Fitting a minibinder to a small Streptomyces protein

A surface rich in glycine offers a binder few side chains to hold. The site considered here, on a DUF1918 domain-containing protein from Streptomyces, mixed such bare backbone with hydrophobic and charged groups, leaving a helical minibinder of 84 residues several kinds of chemistry to match.

The target sequence was: MGGGAMKDGKPWVGDAVRDEVTGRKAIVTDVQHGSRYILRPHAGGGPTWVAEDPERLTVVPREQE

The starting binder was: SPEMEREVREIERIVREIVALAPNPTAARNMLEIAEGVIKAIRRAPPERRREIKRKLLKIMRDFVKDEGVKGAEEHLRRLRRLA

Predicted starting complex, target first:
């Protein structure tokens, strides 16, 4: 059972993801129209980018302390 | 509800305090934008899902502290954990 995914298996706001197209780790900060994912760099800074296909995103499994 | 709004304001304050300790101002701004999006999700979620979203925010902030070399955030993270 993957943590953080919606019931339909799609990423959700707050999920840490890897964008397989860019190879970059990001946080989903908004989801528009159920398909347009606004990604921010997980760490550091820089501009956001958009993934319009949730299949390119891999949700990083949660590990709790 | 008034209780939820009080809790959200406390979460926002803790997040801002952690971010204020970050040495990189670009990373700090980025984290505030991330937190804004996640907190909106907390407000919109049914009560049984709020805990999960708060736990996501806690992990995001712990990773931020580690990745950005934030010093002095242990008490802040404990306070956030108590709300999650």
């Amino acid at each position: 059972m993957g943590g953080g995914a919606m019931k339909d298996g799609k990423p959700w706001v707050g999920d840490a993801v890897r964008d397989e197209v860019t190879g970059r780790k990001a946080i989903v900060t908004d989801v528009q129209h159920g398909s347009r994912y606004i990604l921010r760099p997980h760490a550091g800074g820089g501009p956001t980018w958009v993934a319009e296909d949730p299949e390119r995103l891999t949700v990083v499994p949660r590990e709790q302390e | 509800s008034p209780e939820m709004e009080r809790e959200v304001r406390e979460i926002e304050r803790i997040v801002r305090e952690i971010v204020a300790l970050a040495p990189n101002p670009t990373a700090a701004r980025n984290m505030l934008e991330i937190a804004e999006g996640v907190i909106k999700a907390i407000r919109r979620a049914p009560p049984e899902r709020r805990r999960e979203i708060k736990r996501k925010l806690l992990k995001i902030m712990r990773d931020f502290v580690k990745d950005e070399g934030v010093k002095g955030a242990e008490e802040h993270l404990r306070r956030l954990r108590r709300l999650a």

All structures and binding outcomes here were computed, not measured. Each trial mutated the best design so far, called the parent sequence, and was compared with it. Only improvements were carried forward.

In trial 1, changing binder glutamate 33 to aspartate and isoleucine 60 to tyrosine lowered predicted binding. Glu33 had formed a salt bridge with target Arg40, while Ile60 had rested on the target's strand residues Gly14 and Ile27. The variant could not be placed reliably, and either the shorter acid or the bulkier ring might have been responsible.

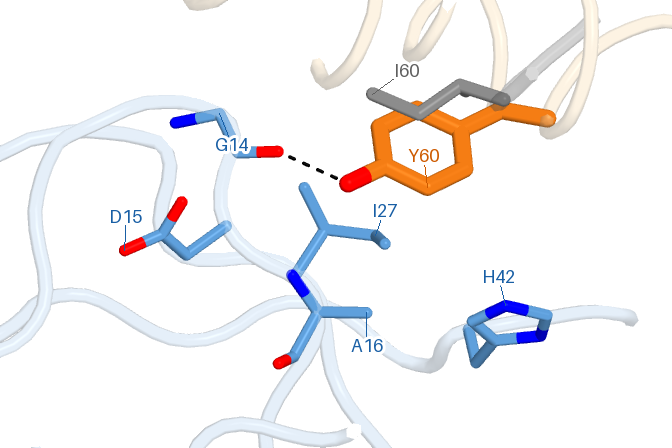
Isoleucine 60 to tyrosine, with the old side chain gray, the new one orange, and target residues including Gly14 and Ile27 blue. These views use one predicted model apiece and draw its polar contacts as dashes; the text goes by what most predictions agree on, which may be fewer bonds.

With binder arginine 62 changed to proline in trial 2, the complex was expected to be less stable. This arginine had no lasting contact with the target, yet the binder's placement became uncertain. Proline lacks a backbone hydrogen bond donor and may have distorted the third helix.

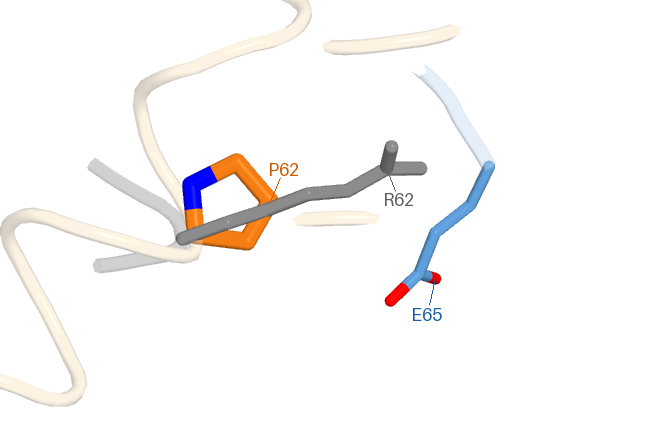
Arginine 62 to proline, overlaid on the parent's pose near target Glu65.

Mutating binder valine 38 to phenylalanine in trial 3 undermined the modelled interaction. From the second helix, valine had only grazed target Val13 and Gly14. No dependable complex emerged with phenylalanine, suggesting that the gap was too small for a ring.

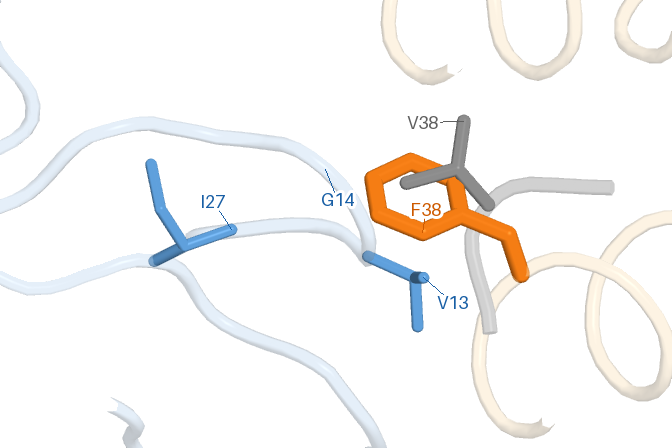
Valine 38 to phenylalanine beside target Val13, Gly14 and Ile27.

Trial 4, binder lysine 56 to asparagine, was predicted to be roughly binding-neutral. Lysine had lain against target Gly14 and formed a salt bridge with Asp15. Asparagine stayed on Gly14 and hydrogen bonded to Asp15 and the Val13 backbone. Along with contact shifts elsewhere, this appeared to be an even trade, and lysine stayed.

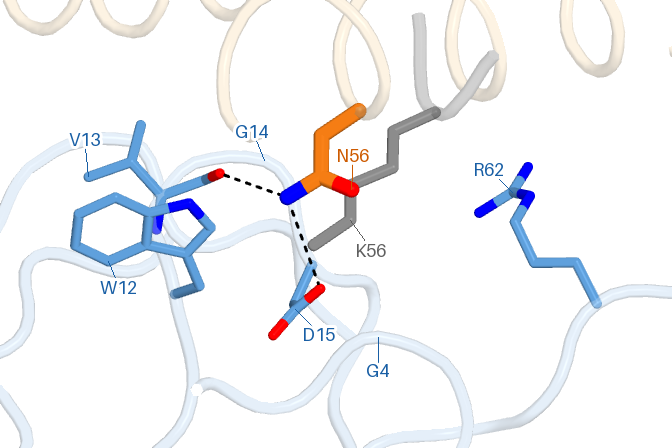
Lysine 56 to asparagine near target Val13, Gly14 and Asp15.

Changing binder isoleucine 60 to tryptophan in trial 5 seemed to hurt predicted binding. Isoleucine's fit against target Gly14 and Ile27 gave way to an uncertain arrangement. Like the earlier tyrosine, tryptophan may have been too large for this spot.

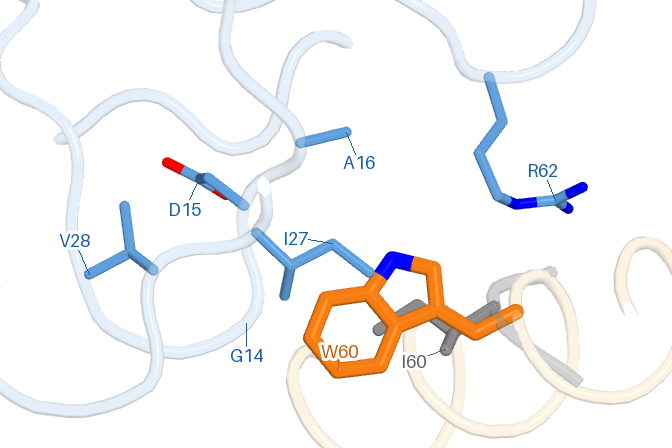
Isoleucine 60 to tryptophan with target Gly14, Asp15 and Ile27.

When trial 6 changed binder arginine 55 to methionine and lysine 56 to threonine, computed binding went down. Arg55 had only brushed target Arg62, whereas Lys56 had paired with target Asp15. The variant had no trustworthy placement. Lost charge pairing was an incomplete explanation, since neutral asparagine had been tolerated at position 56.

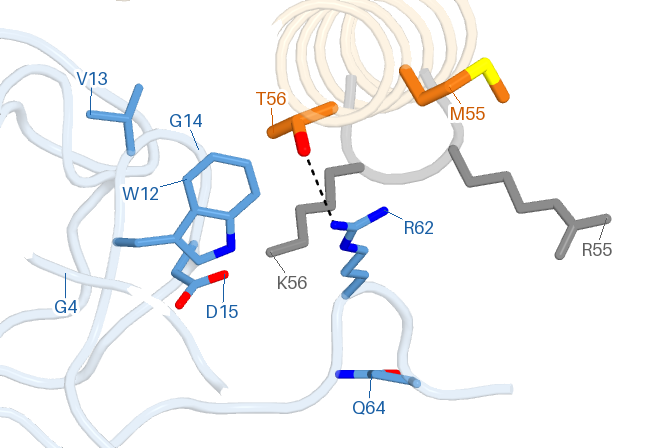
Arginine 55 to methionine and lysine 56 to threonine near target Gly14, Asp15 and Arg62.

Once binder lysine 59 became alanine in trial 7, the complex was predicted to be more stable. Lysine had scarcely reached target Glu63, while alanine settled against target Arg62. Binder Asp63 gained a salt bridge to that arginine, and binder Val38 closed on target Val13. Removing a positive charge plausibly let the arginine approach. This variant became the parent sequence.

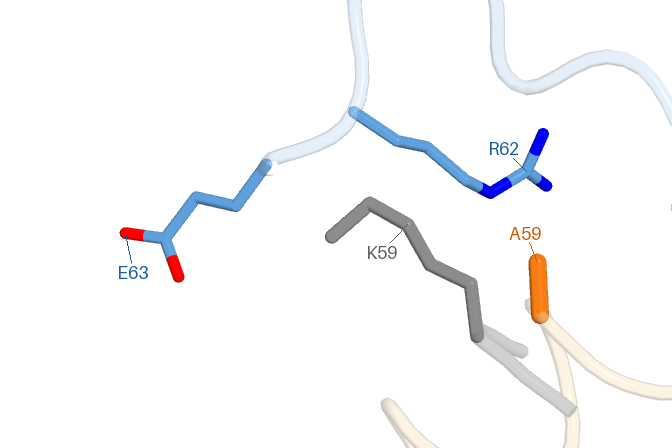
Lysine 59 to alanine beside target Arg62 and Glu63.

Mutating binder isoleucine 53 to leucine in trial 8 reinforced the modelled interaction. Both side chains lay against target Trp12, while the binder lost its Glu33 salt bridge to target Arg40 and its Val38 contact with target Val13. The contacts did not explain the improvement, but leucine was carried forward.

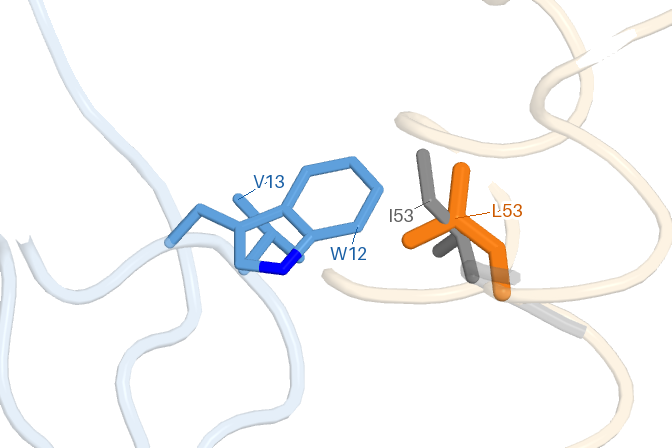
Isoleucine 53 to leucine next to target Trp12 and Val13.

Trial 9, binder asparagine 30 to leucine and alanine 59 to aspartate, was a large loss for predicted binding. Asn30, in the second helix, had hydrogen bonded to target Arg40 and the backbone of Pro41 and Gly44, and Ala59 had touched target Arg62. No reliable complex remained. Leucine's side chain cannot make those bonds, though aspartate may also have contributed.

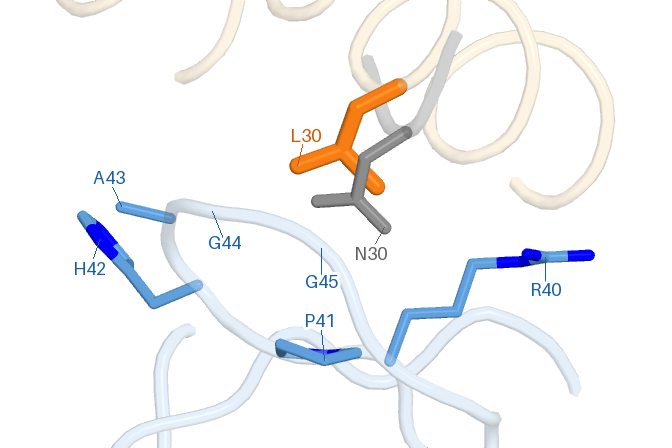
Asparagine 30 to leucine near target Arg40, Pro41 and Gly44.

In trial 10, changing binder threonine 26 to alanine and glutamate 33 to tyrosine seemed to help predicted binding greatly. Position 26 still only skimmed target Gly44 and Gly45, and tyrosine replaced glutamate against target Arg40. An aromatic face can interact favorably with arginine's flat, charged end, but neither mutation was tested alone. Binder Glu52 and Leu53 lost their packing with target Trp12, as did binder Asn30 with target Gly45. Both mutations entered the parent sequence.

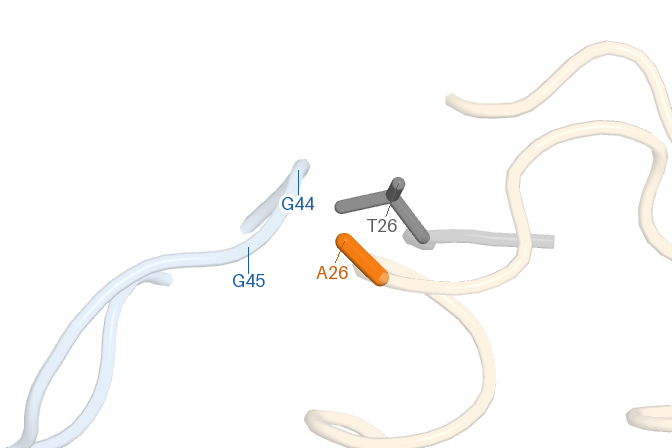
Threonine 26 to alanine beside target Gly44 and Gly45.

When binder asparagine 30 was changed to lysine in trial 11, predicted binding fell sharply. The amide had bonded to target Arg40 and the nearby backbone, and without it the binder could not be positioned with confidence. A longer, positive side chain probably sat poorly beside the arginine.

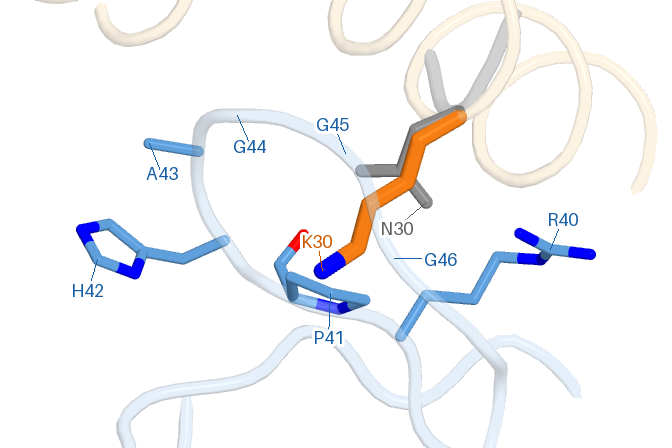
Asparagine 30 to lysine, overlaid on the parent's pose near target Arg40, Pro41 and Gly44.

With binder asparagine 30 changed to methionine and lysine 56 to arginine in trial 12, the complex was expected to be far less stable. Its geometry was uncertain. Methionine lacked the amide that had bonded to the target backbone, while arginine kept the charge that had faced target Asp15 but altered its shape. Their effects could not be separated.

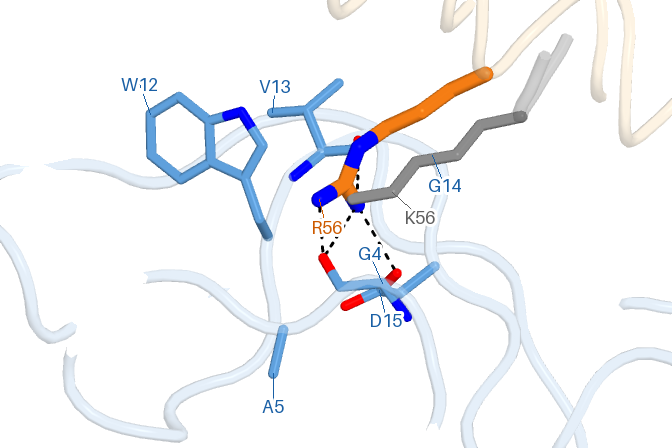
Lysine 56 to arginine with target Trp12, Gly14 and Asp15.

Returning binder alanine 59 to lysine in trial 13 weakened the modelled interaction. Lysine still leaned on target Arg62, and binder Arg49 gained contact with target Trp12. The decline was consistent with trial 7, suggesting a cost to bringing like charges together.

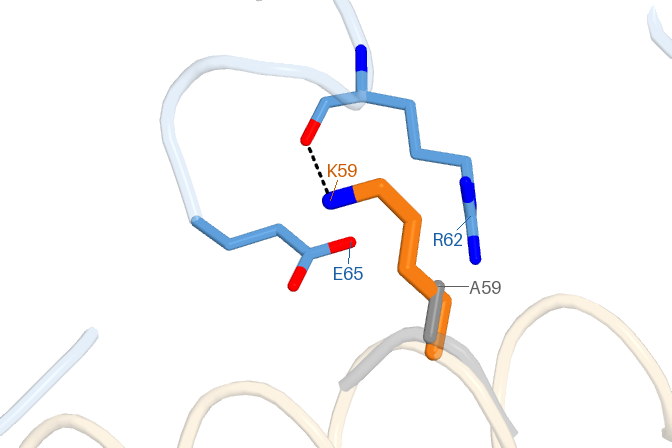
Alanine 59 to lysine near target Arg62 and Glu65.

Trial 14, binder tyrosine 33 to threonine and glutamate 52 to threonine, was a heavy loss for computed binding. Thr33 still met target Arg40, while position 52 gave up a faint contact with target Gly4. Losing the broad aromatic face seemed the likelier cause, although the paired mutations left that unproven.

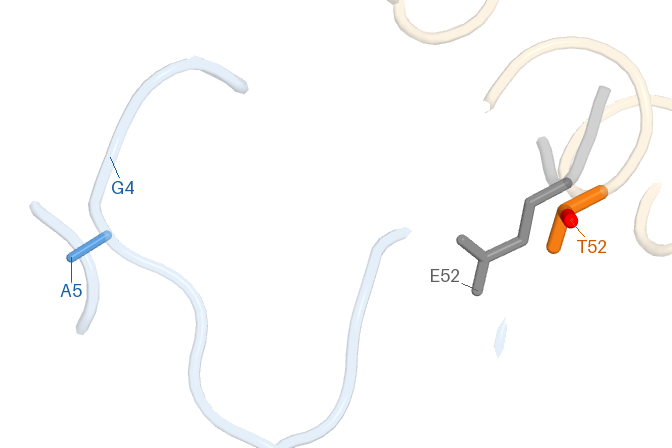
Glutamate 52 to threonine with target Gly4 and Ala5.

Changing binder asparagine 30 to tryptophan in trial 15 appeared to hurt predicted binding badly. Where asparagine had bonded to target Arg40, Pro41 and Gly44, tryptophan yielded no convincing fit. Its large ring probably could not reproduce that close polar geometry.

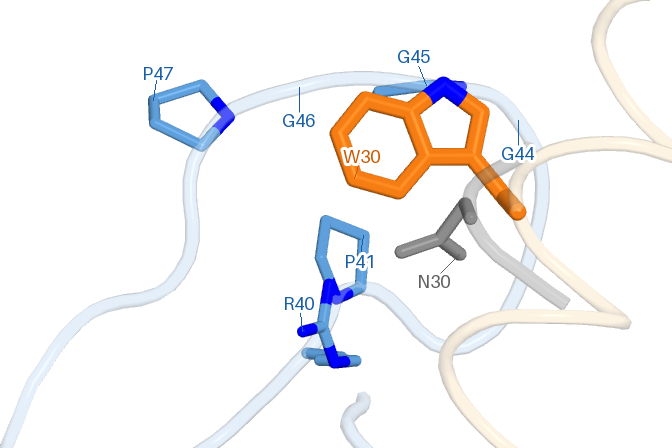
Asparagine 30 to tryptophan beside target Arg40, Pro41 and Gly44.

When trial 16 changed binder asparagine 30 and isoleucine 34 both to phenylalanine, predicted binding dropped steeply. Asn30 had supplied hydrogen bonds, and Ile34, a helical turn away, had nestled against target Ile27, Thr29 and Arg40. The variant's position was unresolved, and either ring might have crowded the site.

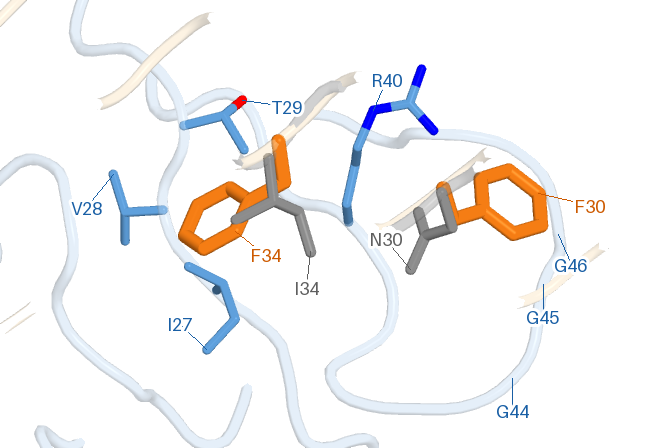
Asparagine 30 and isoleucine 34 to phenylalanine, overlaid on the parent's pose near target Ile27, Thr29 and Arg40.

After binder asparagine 30 became glutamate and arginine 49 became glutamine in trial 17, the modelled complex was much less stable. Glu30 formed a salt bridge with target Arg40 and touched Gly45, but lacked asparagine's backbone hydrogen bonds. Position 49 went from grazing target Gly4 to resting on Trp12. Binder Ala27 and Glu68 both lost hold of target Gly44, so the new contacts may not have compensated for a looser grip on that loop.

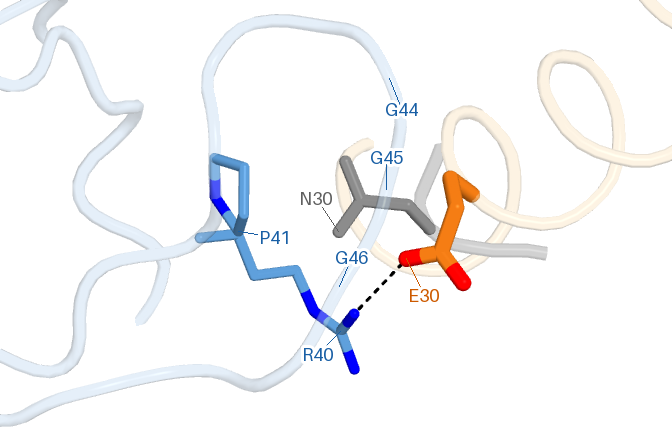
Asparagine 30 to glutamate near target Arg40, Gly44 and Gly45.

Trial 18, binder asparagine 30 to glutamate and isoleucine 60 to valine, was a large loss for predicted binding. Glu30 again paired with target Arg40, and the same Gly44 contacts disappeared. The shorter Val60 kept target Gly14 but no longer reached Ile27, while binder Val38 gained target Val13. The repeated pattern pointed toward glutamate without isolating it.

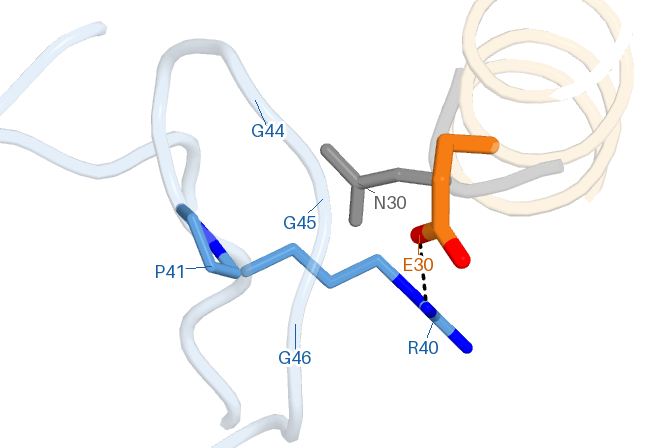
Asparagine 30 to glutamate with target Arg40, Pro41 and Gly44.

The best design overall came from trial 10 and was predicted to bind far better than the start, with a confidently modelled interface. It carried threonine 26 to alanine, glutamate 33 to tyrosine, isoleucine 53 to leucine and lysine 59 to alanine.

Its sequence was: SPEMEREVREIERIVREIVALAPNPAAARNMLYIAEGVIKAIRRAPPERRRELKRKLLAIMRDFVKDEGVKGAEEHLRRLRRLA

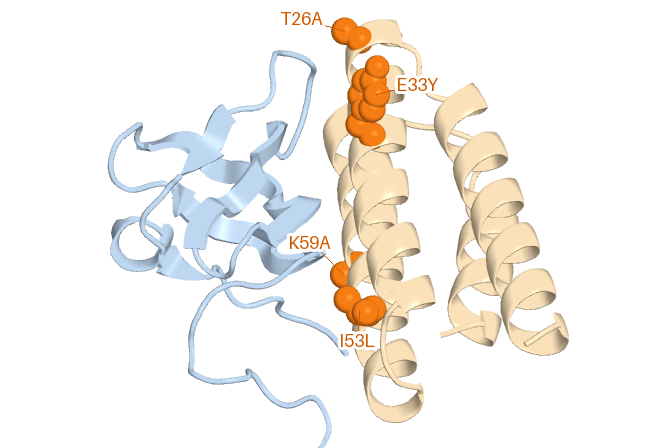
The final complex, with the target pale blue, the binder pale orange and side chains that differ from the start as orange spheres.

On the binder's second helix, the predictions favored asparagine at position 30, bonding to target Arg40 and the backbone of Pro41 and Gly44. They also favored Tyr33 against that arginine, in combination with Ala26. Binder Ile34 covered target Ile27 and Thr29, while the small binder residues Ala27 and Ala41 met target Gly44 and Val13, respectively.

On the third helix, they favored leucine at 53, lysine or asparagine at 56 facing target Asp15, alanine at 59 beside target Arg62, and isoleucine at 60 over target Gly14 and Ile27, with binder Glu68 bonding to the target's Gly44 backbone. They argued against large rings at binder positions 38 and 60, lysine at 59 and proline at 62. Above all, they argued against replacing Asn30, since every variant without it was predicted to bind far worse.